The target is lysozyme from Faecalibacterium prausnitzii, possibly a single domain of it.

Target sequence: MSSLLDLANSEFEYEGQASYDRKQNLLQQLRLLTSTRKGSVPLDRDLGLDFSFVDRPIGVVRSLYAAQITEAISKYIPSLKIVEIKWSGGADGHFYPRVVVSDAG

Starting minibinder sequence: SNNDEEDIEELRELLEELLELVKELRKAKGDSRKILRKILKVRERIVEIIDKSEYSKEKFRELSKEIAKKAKDPKDKHTFNIIIRNLV

In silico complex, binder last:
């Protein structure tokens, strides 16, 4: 795969005051949400992200990822909201999102 | 010129459409791919317009803030703003 973009391994940062256990639970929920292919869970076909757009130009992929993850968090982890999505390459030359979240209030 | 005025009016319409698509995405059950494809088309046209000039890009920023205020649901306003920041 020549993709420089790795959406299934999104990174997460939490901005806020939360216990270690709550933070780990939230991060686990986020990882499940972004690594699950939408439609693959029989009793919850809405859970996850649609990865059908990963071969499109990076600007398209970024836009559709932002739309999907914002909506998915709103539906499945409503205690959180996205603060920003950072799109940076690592030293290994791969691009992946780093999603900064905070408490919705 | 007239082309600038037409482009700015089109940006407004595209941003209003984007806000409606955000609302549809929030309310969608099941397959959202049709909604995502419409968002893609709106993005493609927005990018075409704002790439024409710095003037169009500045107007895009102004209109984005204006249209976001029209959102009646805070979740839609938030999603719209996140998408806007990731359009380009």
């Amino acid at each position: 795969m020549s993709s420089l973009l790795d959406l299934a391994n999104s990174e997460f940062e939490y901005e806020g005051q939360a216990s270690y256990d709550r933070k780990q639970n939230l991060l686990q929920q986020l990882r499940l949400l972004t690594s699950t292919r939408k439609g693959s869970v029989p009793l919850d076909r809405d859970l996850g992200l649609d990865f059908s757009f990963v071969d499109r130009p990076i600007g398209v992929v970024r836009s559709l990822y932002a739309a999907q993850i914002t909506e998915a968090i709103s539906k499945y982890i409503p205690s959180l909201k996205i603060v920003e999505i950072k799109w940076s390459g690592g030293a290994d030359g791969h691009f992946y999102p780093r999603v900064v979240v905070s408490d919705a209030g | 010129s007239n082309n600038d005025e037409e482009d700015i009016e089109e940006l407004r319409e595209l941003l209003e459409e984007l806000l409606e698509l955000v609302k549809e995405l929030r309310k969608a059950k099941g397959d959202s791919r049709k909604i995502l494809r419409k968002i893609l088309k709106v993005r493609e046209r927005i990018v075409e317009i704002i790439d024409k000039s710095e003037y169009s890009k500045e107007k895009f920023r102004e209109l984005s803030k204006e249209i976001a205020k029209k959102a009646k649901d805070p979740k839609d306003k938030h999603t719209f703003n996140i998408i806007i920041r990731n359009l380009v």

All structures and binding changes described here were computed from predicted interfaces, and none was measured.

Step 1 introduced K29R/N86M into the starting design, which served as the reference. The binder's loop residue K29 had only grazed target D46. Its N86, in helix 4, had rested against target A66 and formed hydrogen bonds to W87 and, through its backbone, S63. The pair gave a predicted loss. The variant could not be placed confidently on the target, and neither mutation could be blamed separately.

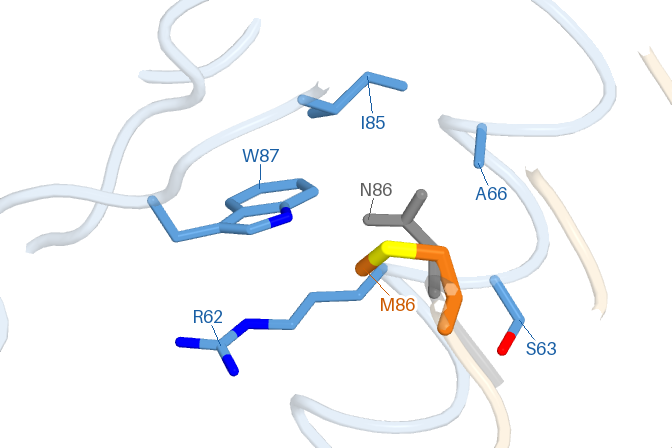
N86M beside target S63, A66 and W87, with the old side chain gray, the new one orange and target residues blue. Throughout, dashed lines are the polar contacts of just the one model drawn; the text follows the consensus of the predictions, so the two can differ.

Step 2 changed the same hydrogen-bonding asparagine alone, with N86Q. The calculation disfavored it, and again no reliable pose emerged. Glutamine keeps the amide but adds a methylene group, so the site probably depended on the exact reach of that amide.

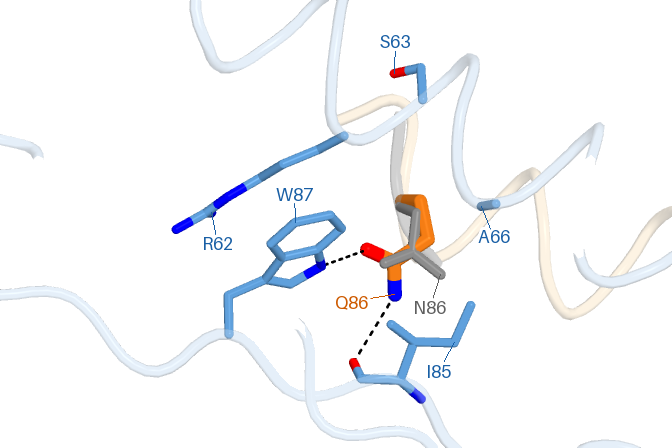
N86Q with target R62, S63, A66, I85 and W87.

Step 3 combined R37Y/I83V. The binder's R37, in helix 2, had lain against target F53, and I83, in helix 4, against target A67. A predicted loss followed. With the pose uncertain, it was unclear whether the rigid tyrosine, the shorter valine or both were responsible.

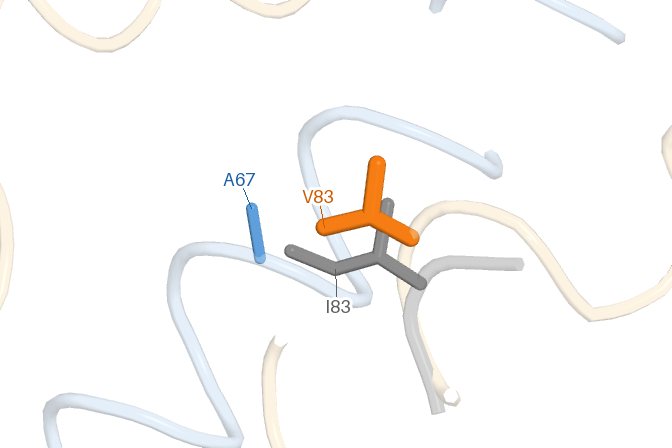
I83V near target A67, with the variant superimposed on the reference pose.

In step 4, N86G removed the side chain that had sat by target A66 and W87. This was disfavored, and the binding mode became uncertain. Glycine offers no side-chain hydrogen bond and tends to loosen helices, and either effect could have mattered.

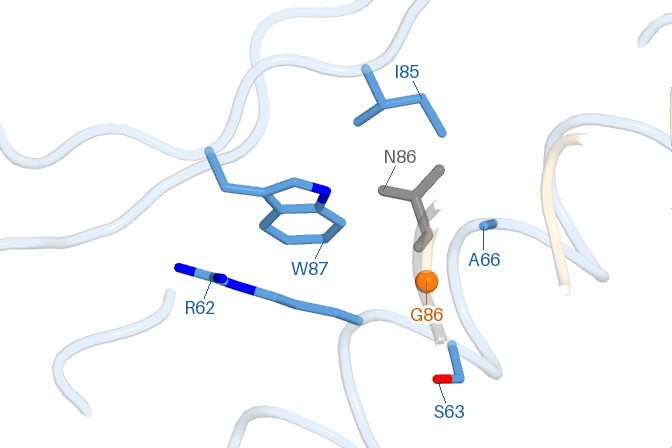
N86G near target S63, A66 and W87, with the variant overlaid on the reference pose.

Step 5 tested R33Q/I82V. In helix 2, the binder's R33 had contacted target D50, while binder I82 in helix 4 had met the target's own I82. The result was a predicted loss, without a trustworthy pose. The pair removed a positive charge near an aspartate and trimmed a hydrophobic contact, but these effects could not be separated.

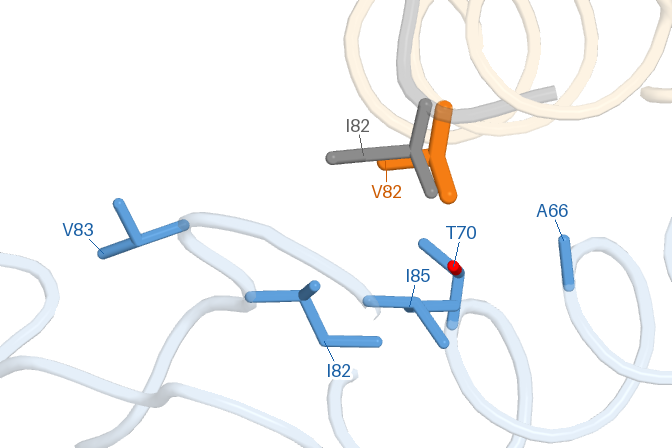
Binder I82V with target A66, T70, I82, V83 and I85.

Step 6 paired H78V/N86S. The binder's H78, in helix 4, had touched target K81 and hydrogen-bonded to the backbone of target I82, while N86 had bonded to target S63 and W87. The calculation disfavored the pair and found no dependable placement. Valine cannot make a side-chain hydrogen bond and serine reaches less far than asparagine, so either polar attachment might have suffered.

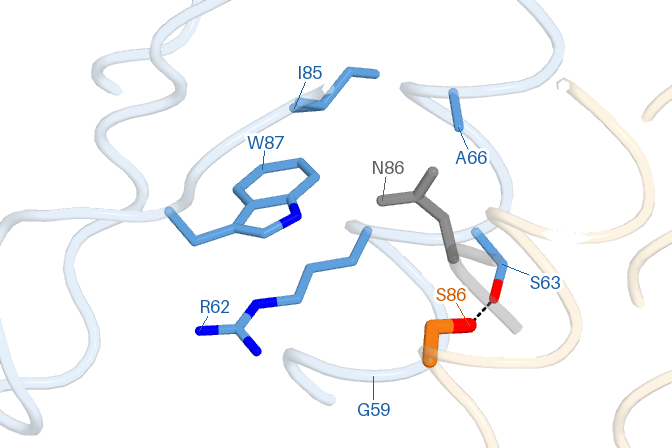
N86S with target G59, R62, S63, A66, I85 and W87.

Step 7 made L40A in helix 2, where the binder's leucine had pressed against target V60. It produced a large predicted gain and became the reference. A40 now contacted target L64, and binder E44 reached V60. The smaller side chain probably let the helix settle more comfortably against this hydrophobic patch. The gain came even though binder R43 lost its hydrogen bonds to target G59 and S63, and binder A28 its backbone bond to target K75.

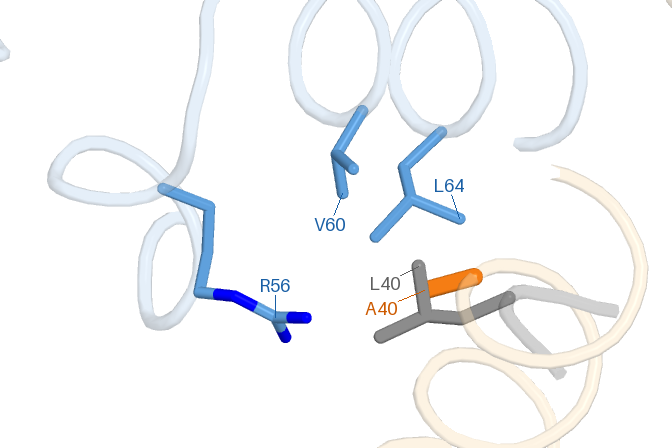
L40A with target R56, V60 and L64.

Step 8 applied H78N to the L40A reference, replacing the histidine bonded to the backbone of target I82. This brought a predicted loss. N78 only brushed target T70, K81 and I82, and new contacts from binder R33 to target F53 and binder I82 to target I85 did not compensate. The smaller asparagine may have fitted less well against the target's strand.

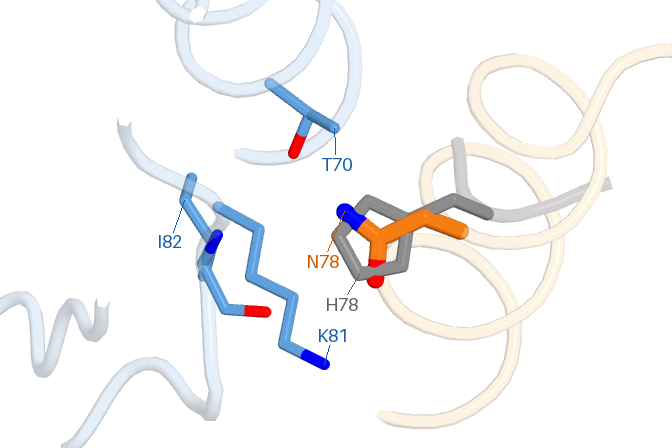
H78N with target T70, K81 and I82.

Step 9 used K75A/H78N, combining that histidine replacement with a change to a helix 4 lysine that had scarcely touched target S74. The pair was strongly disfavored. A75 remained marginal, N78 this time kept the bond to target I82, and binder I82 and I83 gained contacts with target I85 and A66, respectively. Comparison with step 8 suggested that K75A added to the loss, although the contacts did not explain why.

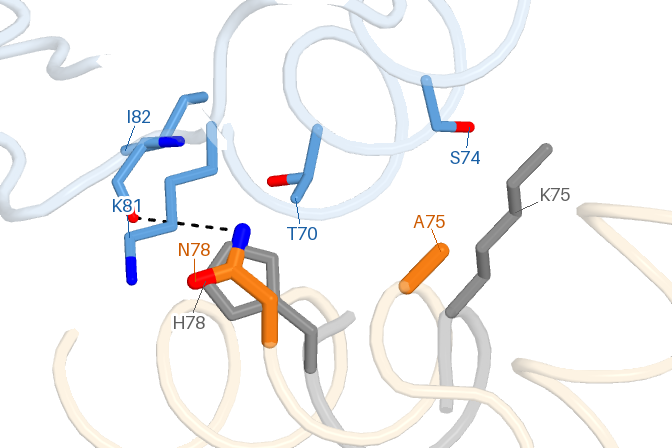
Binder H78N and K75A with target T70, S74, K81 and I82.

In step 10, E9K reversed a charge in helix 1, at a binder position with no persistent target contact. Predicted binding was essentially unchanged, and the reference was retained. The lysine also stayed clear of the target, which probably explained the indifference.

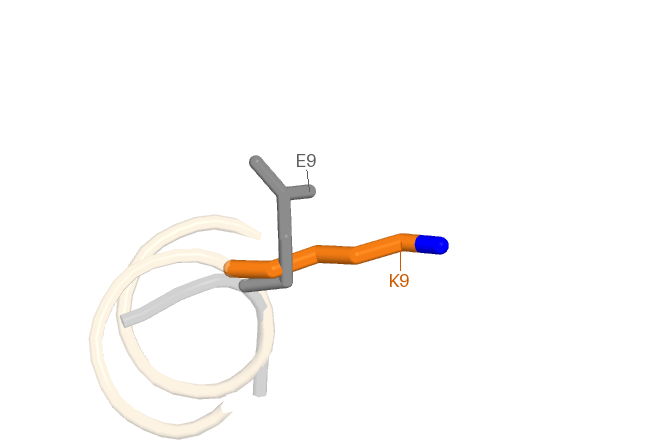
E9K, with no target residue near enough to be shown.

Step 11 introduced L25R in helix 1, where the binder's leucine had leaned on target A67 and E71. The calculation disfavored the arginine. It formed a salt bridge with E71 and touched target Q68, but left A67 and came near the positively charged target K38. Repulsion and the lost nonpolar contact plausibly outweighed the new ion pair.

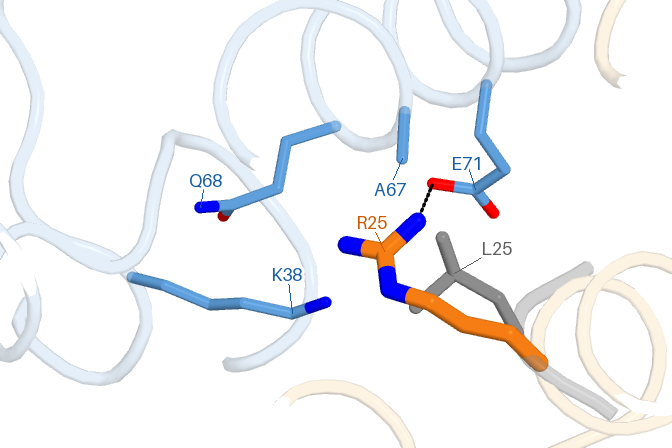
L25R with target K38, A67, Q68 and E71.

Step 12 combined S32L/N86I. The binder's S32, in helix 2, had made only glancing contact with target K38, whereas N86 had bonded to target S63 and W87 and touched A66 and I85. The predicted loss was large, and no credible pose was found. This fitted the earlier results at position 86, though S32L could also have contributed.

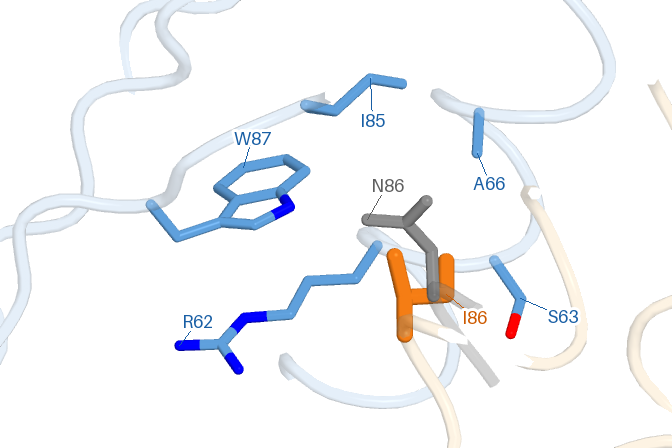
N86I with target R62, S63, A66, I85 and W87.

Step 13 made I39M/E44L in helix 2, where binder I39 had contacted target L64 and E44 had contacted target V60. The calculation was neutral, so neither mutation was kept. M39 met target A67 instead, L44 stayed on V60, and binder A40 lost its contact with L64. Binder T79 gained a hydrogen bond to target E71, while binder D76 came near that same negative charge. These exchanges may have roughly cancelled.

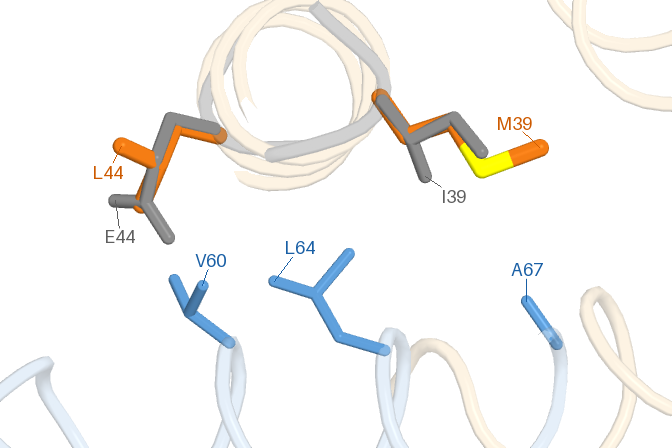
I39M and E44L with target V60, L64 and A67.

Step 14 tested R43A/L87F. The binder's R43, in helix 2, had lain over target G59 and V60, and L87, in helix 4, had just skimmed target G59 and S63. The calculation strongly favored the pair, and both mutations joined L40A in the reference. A43 kept contact with V60, while F87 settled against S63 and made a backbone hydrogen bond to target R62.

Elsewhere, binder S32 formed side-chain and backbone bonds to target D46, binder R33 reached target K38, and binder D31 moved away from the like charge of target D50. Backbone bonds from binder G30 to D46 and from binder N86 to S63 disappeared. Removing the long arginine may have made room for a better fit as the aromatic ring added contact, but neither mutation was tested alone.

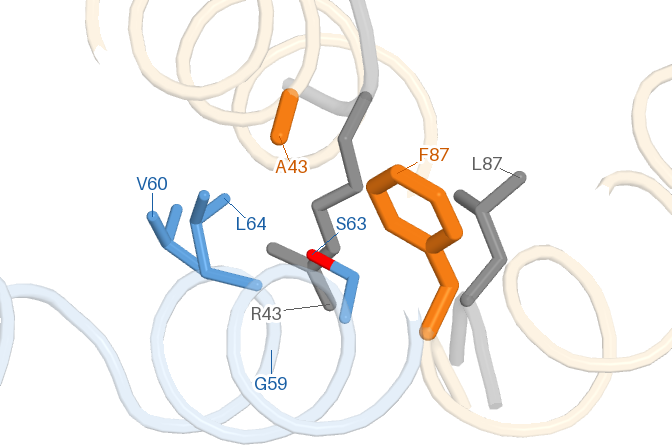
R43A and L87F with target G59, V60, S63 and L64.

In step 15, G30A added a methyl group to a binder loop residue on the fringe of target D46. There was no appreciable predicted change, and the reference stood. Alanine remained just as peripheral, apparently with little to gain or disturb.

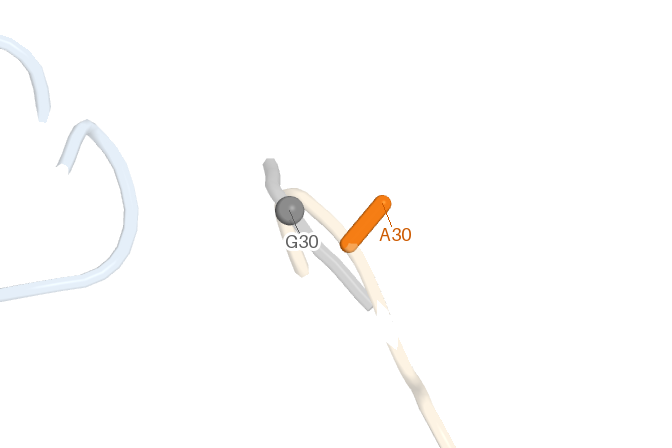
G30A, with no target residue within drawing range.

Step 16 made L36K in helix 2, replacing a binder leucine nestled among target K38, F53, L64 and Q68. A large predicted loss resulted. The lysine kept Q68 and formed a salt bridge with target E71, but abandoned F53 and L64 and placed its charge near K38. Binder S32 traded its bonds to target D46 for one to E71, and binder R33 lost contact with K38. As at position 25, a salt bridge seemed a poor substitute for hydrophobic packing.

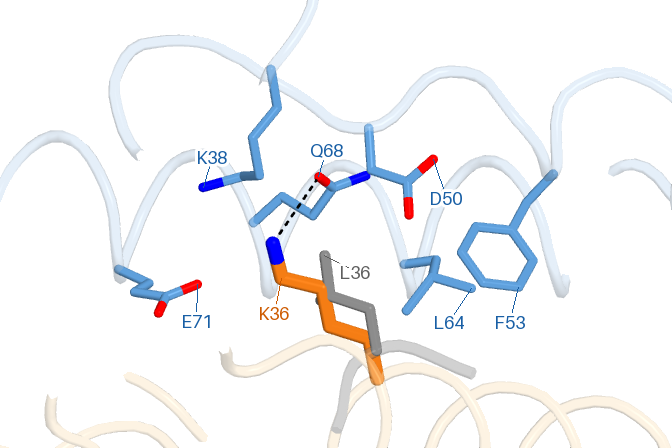
L36K with target K38, D50, F53, L64, Q68 and E71.

Step 17 introduced R33L/V88S. The binder's R33 had contacted target K38 and D50, and its terminal V88 had made a backbone hydrogen bond to target R62. Predicted binding stayed about level, and the pair was not adopted. L33 preserved both contacts, suggesting that a positive charge was dispensable there. Binder residues 86 to 88 lost their backbone bonds to R62, perhaps offset by new ones from binder L25 to target K75 and binder G30 to target D46.

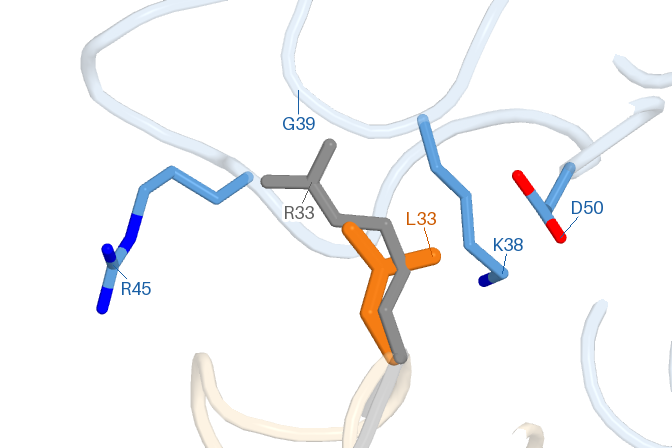
R33L with target K38, G39, R45 and D50.

The best design overall was the step 14 reference, L40A/R43A/L87F, which had a confidently modelled interface and a large predicted gain over the start.

Final sequence: SNNDEEDIEELRELLEELLELVKELRKAKGDSRKILRKIAKVAERIVEIIDKSEYSKEKFRELSKEIAKKAKDPKDKHTFNIIIRNFV

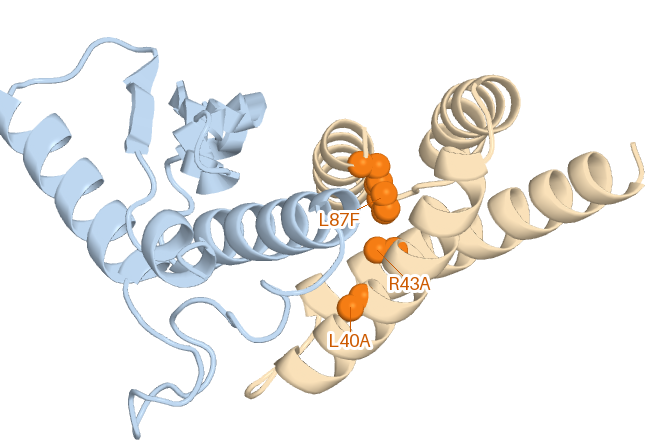
The final complex, with the target pale blue, the binder pale orange and side chains differing from the start as orange spheres.

For this target, the predictions favored a close, largely nonpolar fit between binder helix 2 and target F53, V60 and L64. That meant leucine at position 36, a hydrophobic residue at 39 and a small side chain at 40. Alanine at 43 was favored together with phenylalanine at 87, which lay against target S63. Leucine at 25 suited the neighboring surface of target A67 and E71.

Polar attachments bordered this patch. Binder S32 bonded to target D46, and E44 formed a salt bridge with target R56, although neither was tested alone. In helix 4, the calculation preferred histidine at 78, against the backbone of target I82, and asparagine at 86, bonded to target W87. Every variant replacing N86 lost its reliable pose. Keeping the binder's K75, I82 and I83 was also the safer choice, on evidence from paired mutations only.

The predictions argued against altering N86, restoring leucine at 40, or placing positive charges at 25 or 36, near target K38, even when they could pair with target E71. The changes tried at binder positions 9 and 30 made little predicted difference.